The target is the type IV secretion system putative lipoprotein VirB7 from Croceimicrobium.

Target sequence: MMRKSLFVLGLIATLSACQGGMSDAQERQESIQALESQMRKQEQLDTALASSMIEAYANYIEAYPKDSLAPFYQKKIAEMHRAYPGHELQTIEAYEKLIDTYTYHQEAPKALMSLALYYEEIQERDKALLTYKEFVRKFPSHSLANQARQLMDLLSEEKSDVELVQEWMQKAKQGKQEGDSLTNSVN

Starting minibinder sequence: MSDEELEPPMSPEELEAAFRKLAEQLDIPPEAVLAMIESDDPATQEVIRRLRLRYMAKRLISSDRQ

Here is the predicted structure of the unmutated complex.
Amino acid sequence: MMRKSLFVLGLIATLSACQGGMSDAQERQESIQALESQMRKQEQLDTALASSMIEAYANYIEAYPKDSLAPFYQKKIAEMHRAYPGHELQTIEAYEKLIDTYTYHQEAPKALMSLALYYEEIQERDKALLTYKEFVRKFPSHSLANQARQLMDLLSEEKSDVELVQEWMQKAKQGKQEGDSLTNSVN
Amino acid sequence: MSDEELEPPMSPEELEAAFRKLAEQLDIPPEAVLAMIESDDPATQEVIRRLRLRYMAKRLISSDRQ
């Protein structure tokens, strides 16, 4: 015959656990939110605060790698590094970790596209092209796939952005020199 | 005239900002930016098209940010 007192003791223990306050994960999330709020109030990039935020994100992911927030925190690590000149390797590695660790998460295609755009930003044209090709191969039906195809085709063009700007500058310089020469000739 | 895109294009202010970033990254004099934007030169128009394409991609990546 089972005793009702065992169920009551079990229920009391469960209620006490529920009344024990926030979980460790929730406490870390609130600490992260406080750091994020402090960063938004900054007029200039605060490197000490940024380092603390990156550490807090990384510690959360290590403790809770399967939590629904972990891919979003990994994205924030990549974006924090991206804001710093000289953090190119850390930026690339952070995006790659998101893509490789959270492959089936909705943030993985966005991170791969962000990585391709980042390679363009740092003048790594060949790597950008390869990364757009990888996007189209891995995610051909994703809503960003059309943009990836268009950007891939753009990078396959004969002339880079640099070459186009230099071409315009050379034309403007030649037109100015020819105009000056004609004026001087009359004089 | 109908717009060829579902989303509105870059504002003139956003386009100028993107050109200034490009000029800075390529060691191009920043004072040349307005002349480049206002030029009818095919090279400049191609750069504008490329900047608009990248802008669209960035906007779509950020459309559901938390």

All structures and binding effects described here are predicted rather than measured.

The first mutant, S39→N/I61→F, alters a binder loop serine that hydrogen-bonds to target W168 and a helix 3 isoleucine that rests on target M113 and L144. Predicted engagement is greatly reduced, and the starting sequence remains the working design. No reliable bound structure emerges, so the loss cannot be traced to either site.

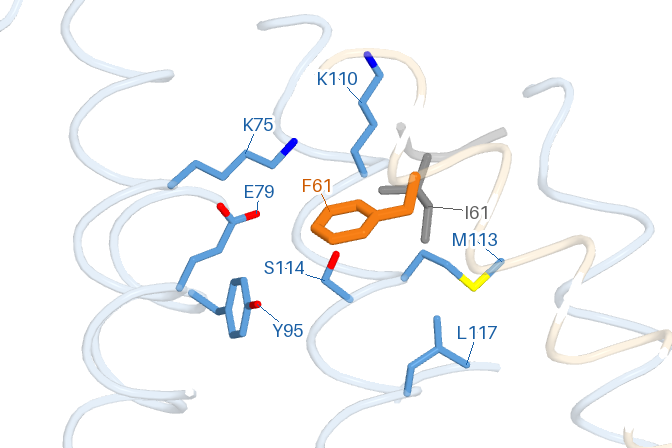
Binder I61→F near target K110, M113 and L117, with the old side chain gray, the new one orange and target residues blue. Dashes in these pictures mark polar contacts in a single prediction; some don't hold up in repeat predictions, and the text doesn't count them.

In L26→Y/A57→L, the helix 1 leucine contacts target V162, while the helix 3 alanine grazes M113, L117, L144, Q147 and L151. The prediction is a probable impairment. The tyrosine keeps V162 and the new leucine meets M113 and L117, but binder R54 loses its packing against target E120. Added bulk may displace helix 3.

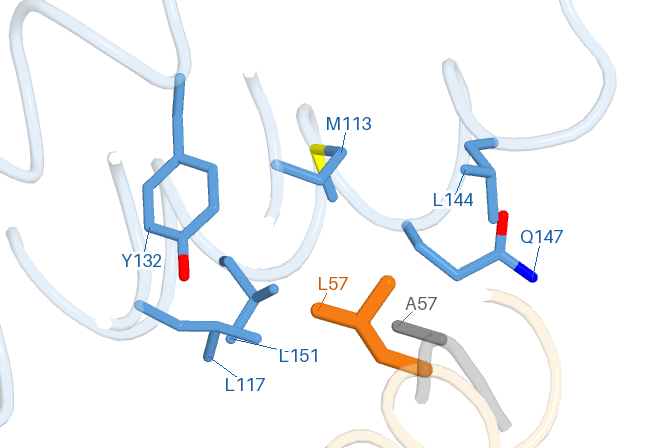
Binder A57→L among target M113, L117, L144 and L151.

A32→L/E46→Y/K58→Q/D64→Q replaces residues that respectively brush target W168, lie against L164, skim L117 and form a salt bridge with K110. On this prediction, binding would be about the same, and the mutations are not kept. Binder Y46 adds target L154 and E157, and binder Q64 hydrogen-bonds to K110 and S143, perhaps just offsetting the lost salt bridge.

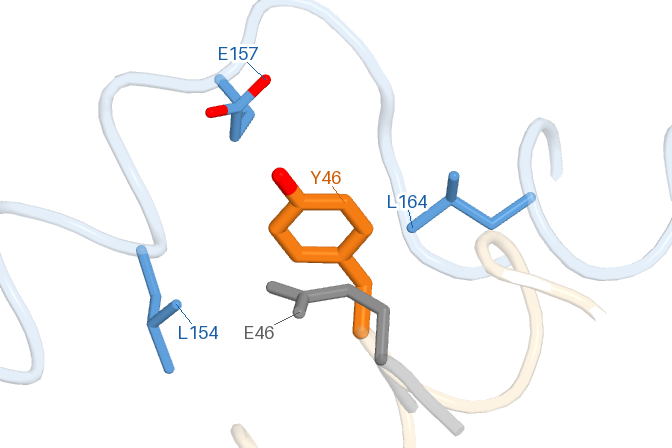
Binder E46→Y beside target L154, E157 and L164.

In A32→M/S39→T/A43→G/V47→P, the first two positions adjoin target W168 and the others, in helix 3, contact L164. Modelled engagement falls far below that of the working design. The complex cannot be placed with confidence. Glycine and an internal proline both tend to destabilize helices, which offers a plausible cause.

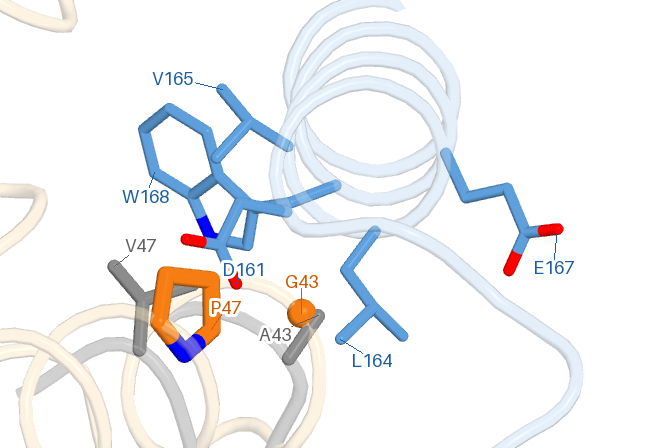
Binder V47→P/A43→G near target L164, V165 and W168.

L26→Y/I61→H changes the leucine on target V162 and the isoleucine on M113 and L144. The computed result is a probable impairment, with no dependable binding geometry. Histidine may suit this nonpolar patch poorly, although the tyrosine, also present in an earlier weakened mutant, could contribute.

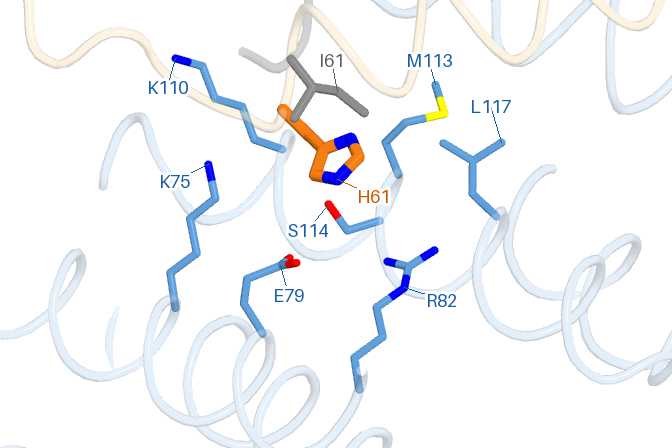
Binder I61→H near target M113, S114 and L117.

A43→P/T44→A/R50→H/Q66→D spans helix 3 and the tail. Binder A43 touches target L164, T44 grazes W168, and Q66 lies on F72, while R50 contacts L154, the K159 backbone and, through a salt bridge, D161. Predicted binding is stronger, and this becomes the working design. The proline adds target E167, the alanine settles against W168, and the histidine hydrogen-bonds to E120 and D161, while the aspartate makes little contact. Better packing near the start of the helix, where proline is more easily tolerated, may outweigh the salt bridges lost by binder D41, R50 and R54.

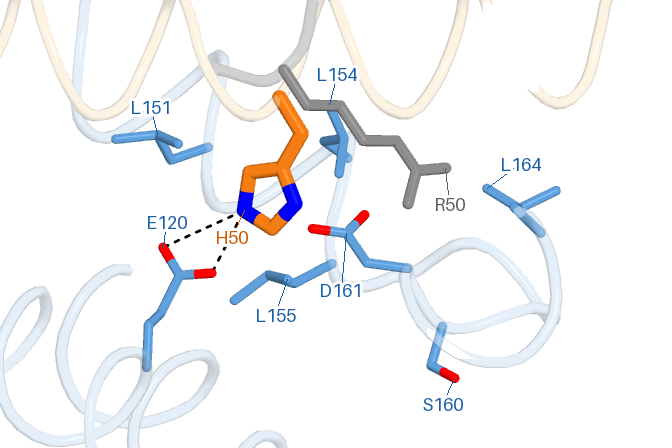
Binder R50→H with target E120, L154 and D161.

A44→S/L53→K alters that alanine on target W168 and a helix 3 leucine on Q150 and L151. Computed engagement is sharply reduced. No trustworthy complex is obtained, but both mutations put polar groups at largely nonpolar contacts, where shedding water is probably costly.

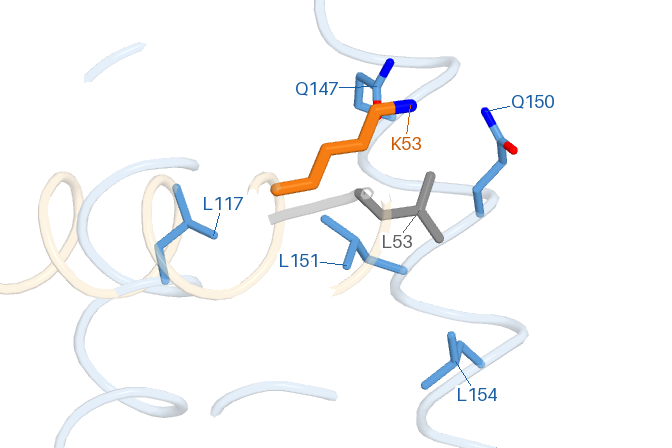
Binder L53→K, superimposed on the earlier design's pose, near target Q150, L151 and L154.

I37→V/H50→R changes a helix 2 residue without stable target contact and the histidine bonded to target E120 and D161. The prediction is a probable improvement, and both mutations are carried forward. The restored arginine pairs with target E157 and D161 and regains the K159 backbone, despite the nearby positive charge of R125. Binder K21 and R54 also gain salt bridges to target E121 and E120. Charge complementarity is a likely reason, though the valine's role is not isolated.

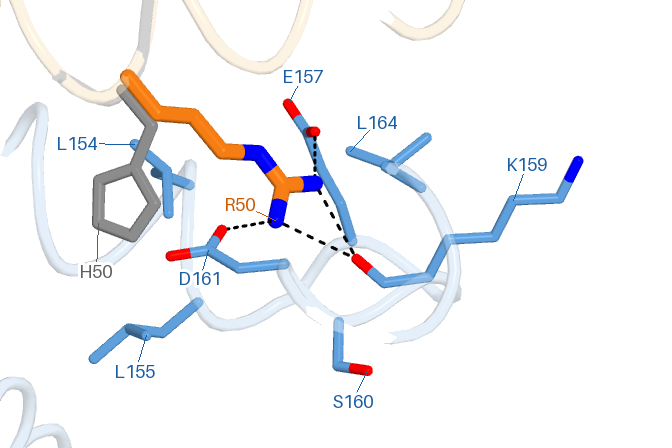
Binder H50→R with target E157, K159 and D161.

In I28→V/E46→Q/K58→E, the loop isoleucine touches target M169, the glutamate lies on L164 close to the like-charged E157, and the lysine skims L117. Binding is expected to be stronger, and the mutant becomes the working design. The valine retains M169, the glutamine hydrogen-bonds to target E158, and the new glutamate pairs with target R82 while resting on L117. Relieving repulsion and adding attraction plausibly explain the gain, although helix 2 contacts also shift.

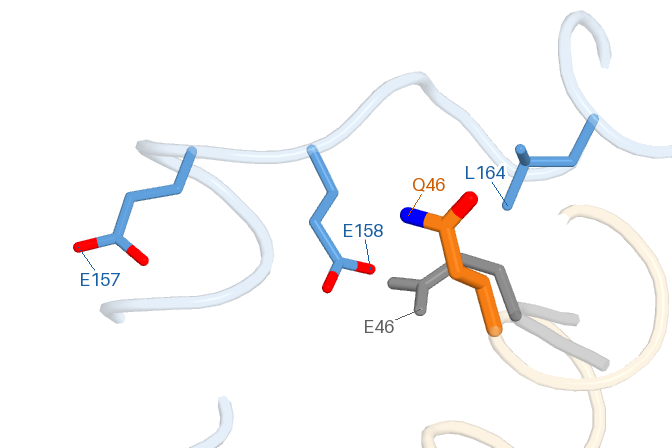
Binder E46→Q beside target E157, E158 and L164.

M36→Q/D41→L/I61→V/D66→A affects both ends of the interface. Binder M36 and D41 flank target W168, with D41 also paired to K171; I61 covers target M113, S114 and L144, and D66 is peripheral. Predicted engagement is greatly reduced. The glutamine and leucine still reach W168, but the K171 salt bridge disappears, as does the backbone hydrogen bond from binder A32 to W168. The valine exchanges S114 for K110 and a backbone bond to K75. Disruption around W168 may account for much of the loss.

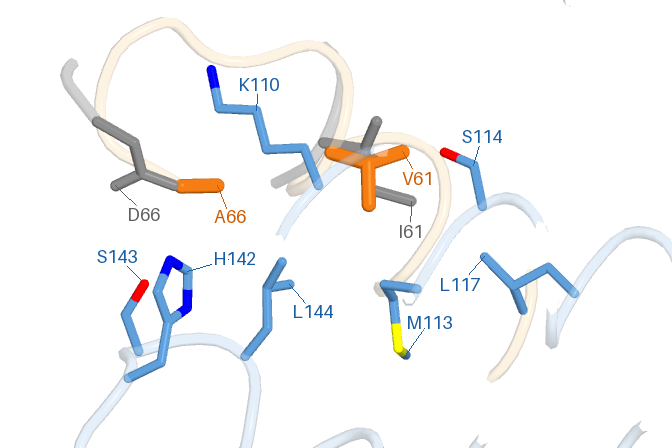
Binder I61→V/D66→A near target K110, M113, H142 and L144.

R49→K/L53→Q/I61→V replaces a helix 3 arginine paired with target E158, the leucine on Q150, L151 and L154, and the isoleucine on M113, S114 and L144. The model indicates a probable impairment. The lysine lies on L154 without the salt bridge, the glutamine loses Q150, and the valine shifts from S114 and L144 toward K110. Both charge pairing and nonpolar burial appear to suffer.

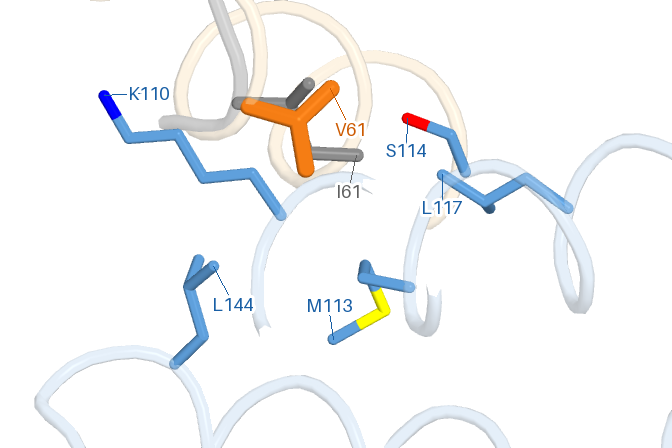
Binder I61→V with target K110, M113, S114 and L144.

In I48→M/L53→Q/S62→R, all in helix 3, only the leucine steadily touches the target, at Q150, L151 and L154. On this prediction, binding would be much weaker. The glutamine keeps these neighbors and hydrogen-bonds to Q150, while the other new residues stay clear. Binder A32 and Q46 lose their hydrogen bonds. Burying an amide against leucines may be unfavorable, but the contacts do not explain so large a drop.

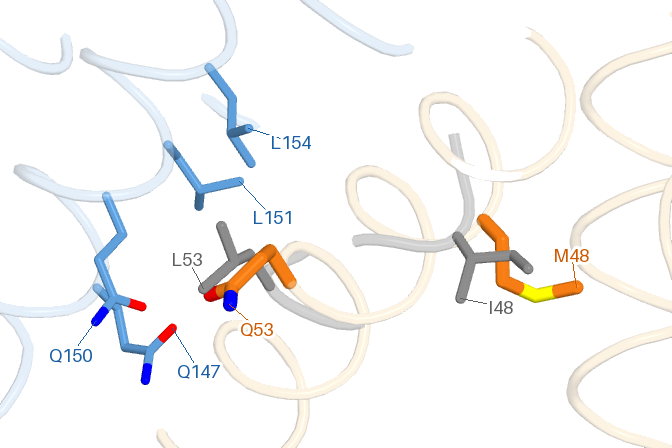
Binder L53→Q/I48→M with target Q150, L151 and L154.

L15→K/P30→Y/Q46→L/L53→R changes noncontacting residues in helices 1 and 2, the glutamine bonded to target E158, and the leucine on Q150, L151 and L154. Modelled engagement is reduced. Binder L46 cannot keep the E158 bond, while R53 holds the old neighbors and hydrogen-bonds to target Q150. Again, a polar bond at position 53 seems a poor substitute for a nonpolar side chain.

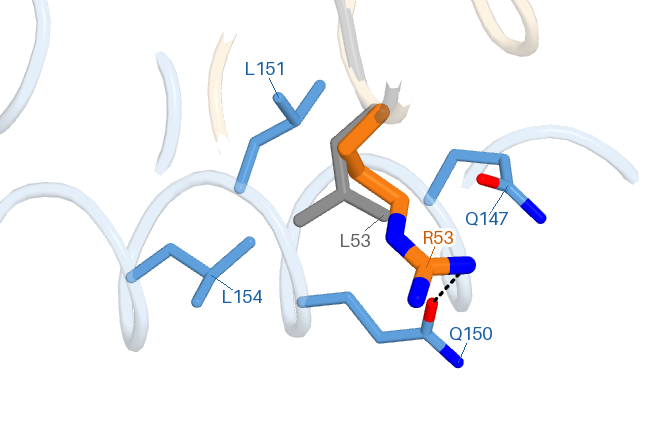
Binder L53→R beside target Q147, Q150, L151 and L154.

P43→L/A57→F replaces the proline on target E167 and the alanine on Q147. A probable impairment is predicted. The leucine adds target W168 and the phenylalanine spreads across M113, L117, Q147 and L151, yet binder Q46 loses target E158. As with leucine at position 57, a large side chain may gain local contacts at the expense of fit elsewhere.

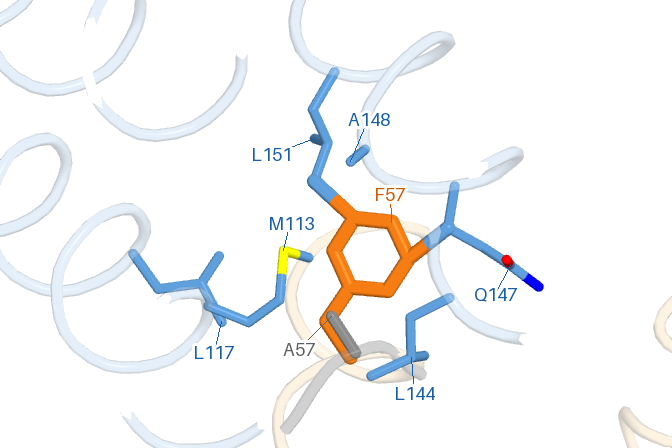
Binder A57→F among target M113, L117, Q147 and L151.

In K21→F/A32→G/A44→N/L60→Y, binder K21 grazes target E121, A32 contacts M169 and bonds to W168 through its backbone, A44 rests on W168, and L60 lies on L144. Expected binding is far weaker, and no credible bound arrangement is found. A loosened helix 2 or crowding at W168 or L144 could be responsible.

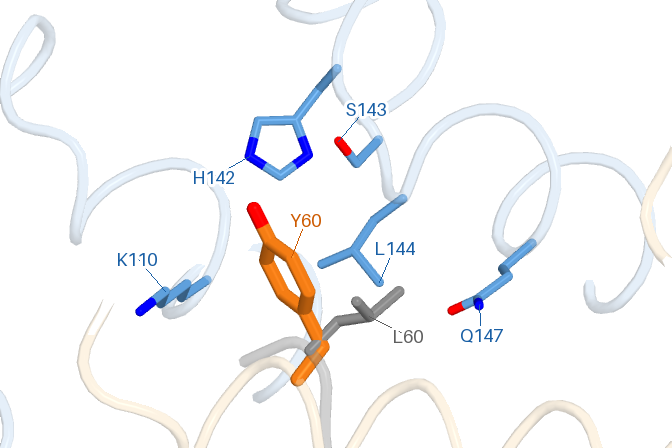
Binder L60→Y near target H142, L144 and Q147.

M36→Y/S39→L/R50→Y alters two residues against target W168 and the arginine that engages E158, D161 and the K159 backbone. Computed engagement is greatly reduced. Binder Y36 stays on W168, but L39 and D41 no longer hold it. Binder Y50 trades the salt bridges for packing and a hydrogen bond to target E120. Lost charge pairing and poorer enclosure of W168 probably both contribute.

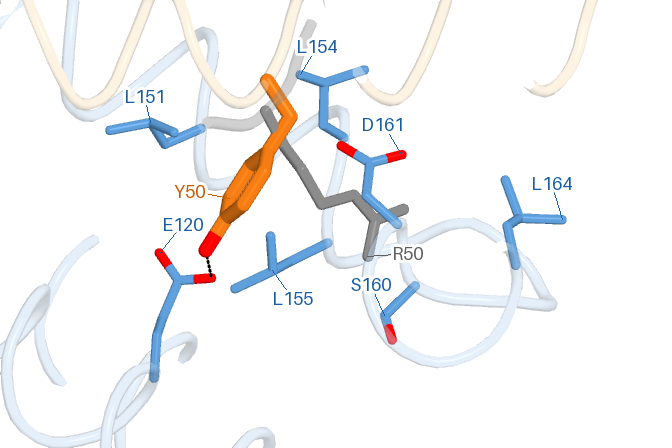
Binder R50→Y with target E120, L151, L155 and D161.

The best design overall carries I28→V/I37→V/A43→P/T44→A/E46→Q/K58→E/Q66→D, with R50 restored. Its interface is confidently modelled, and its predicted binding is far better than that of the starting design.

Final sequence: MSDEELEPPMSPEELEAAFRKLAEQLDVPPEAVLAMVESDDPPAQQVIRRLRLRYMAERLISSDRD

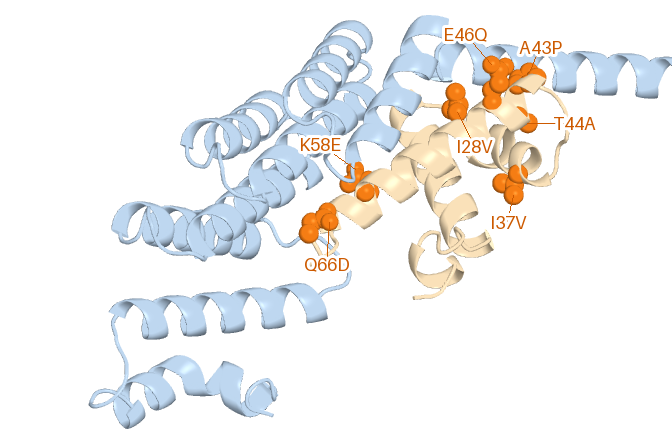
The final complex, with the target pale blue, the binder pale orange and side chains that differ from the start as orange spheres.

The predictions favor a binder whose helix 3 lays closely fitting nonpolar side chains along the target: V47 on target L164, L53 on L151 and L154, L60 on L144, and I61 on M113 and L144, with a small alanine at 57. Binder A32, M36, S39, D41 and A44 enclose target W168, while binder L26, V28 and V33 cover the neighboring V162, V165 and M169. Around this packing, the favored charges complement the target. Binder arginines 49, 50 and 54 face the acidic E158, D161 and E120, a neutral glutamine at 46 sits beside E158, and acidic residues at 41 and 58 meet K171 and R82.

The predictions disfavor polar residues at binder positions 44 and 53, bulk at 57, tyrosine at 26, replacement of M36, S39 or I61, and helix breakers within the contacting helices. Because every mutant combines several mutations, these preferences are inferences, best supported where different substitutions agree, as at positions 53, 57 and 61.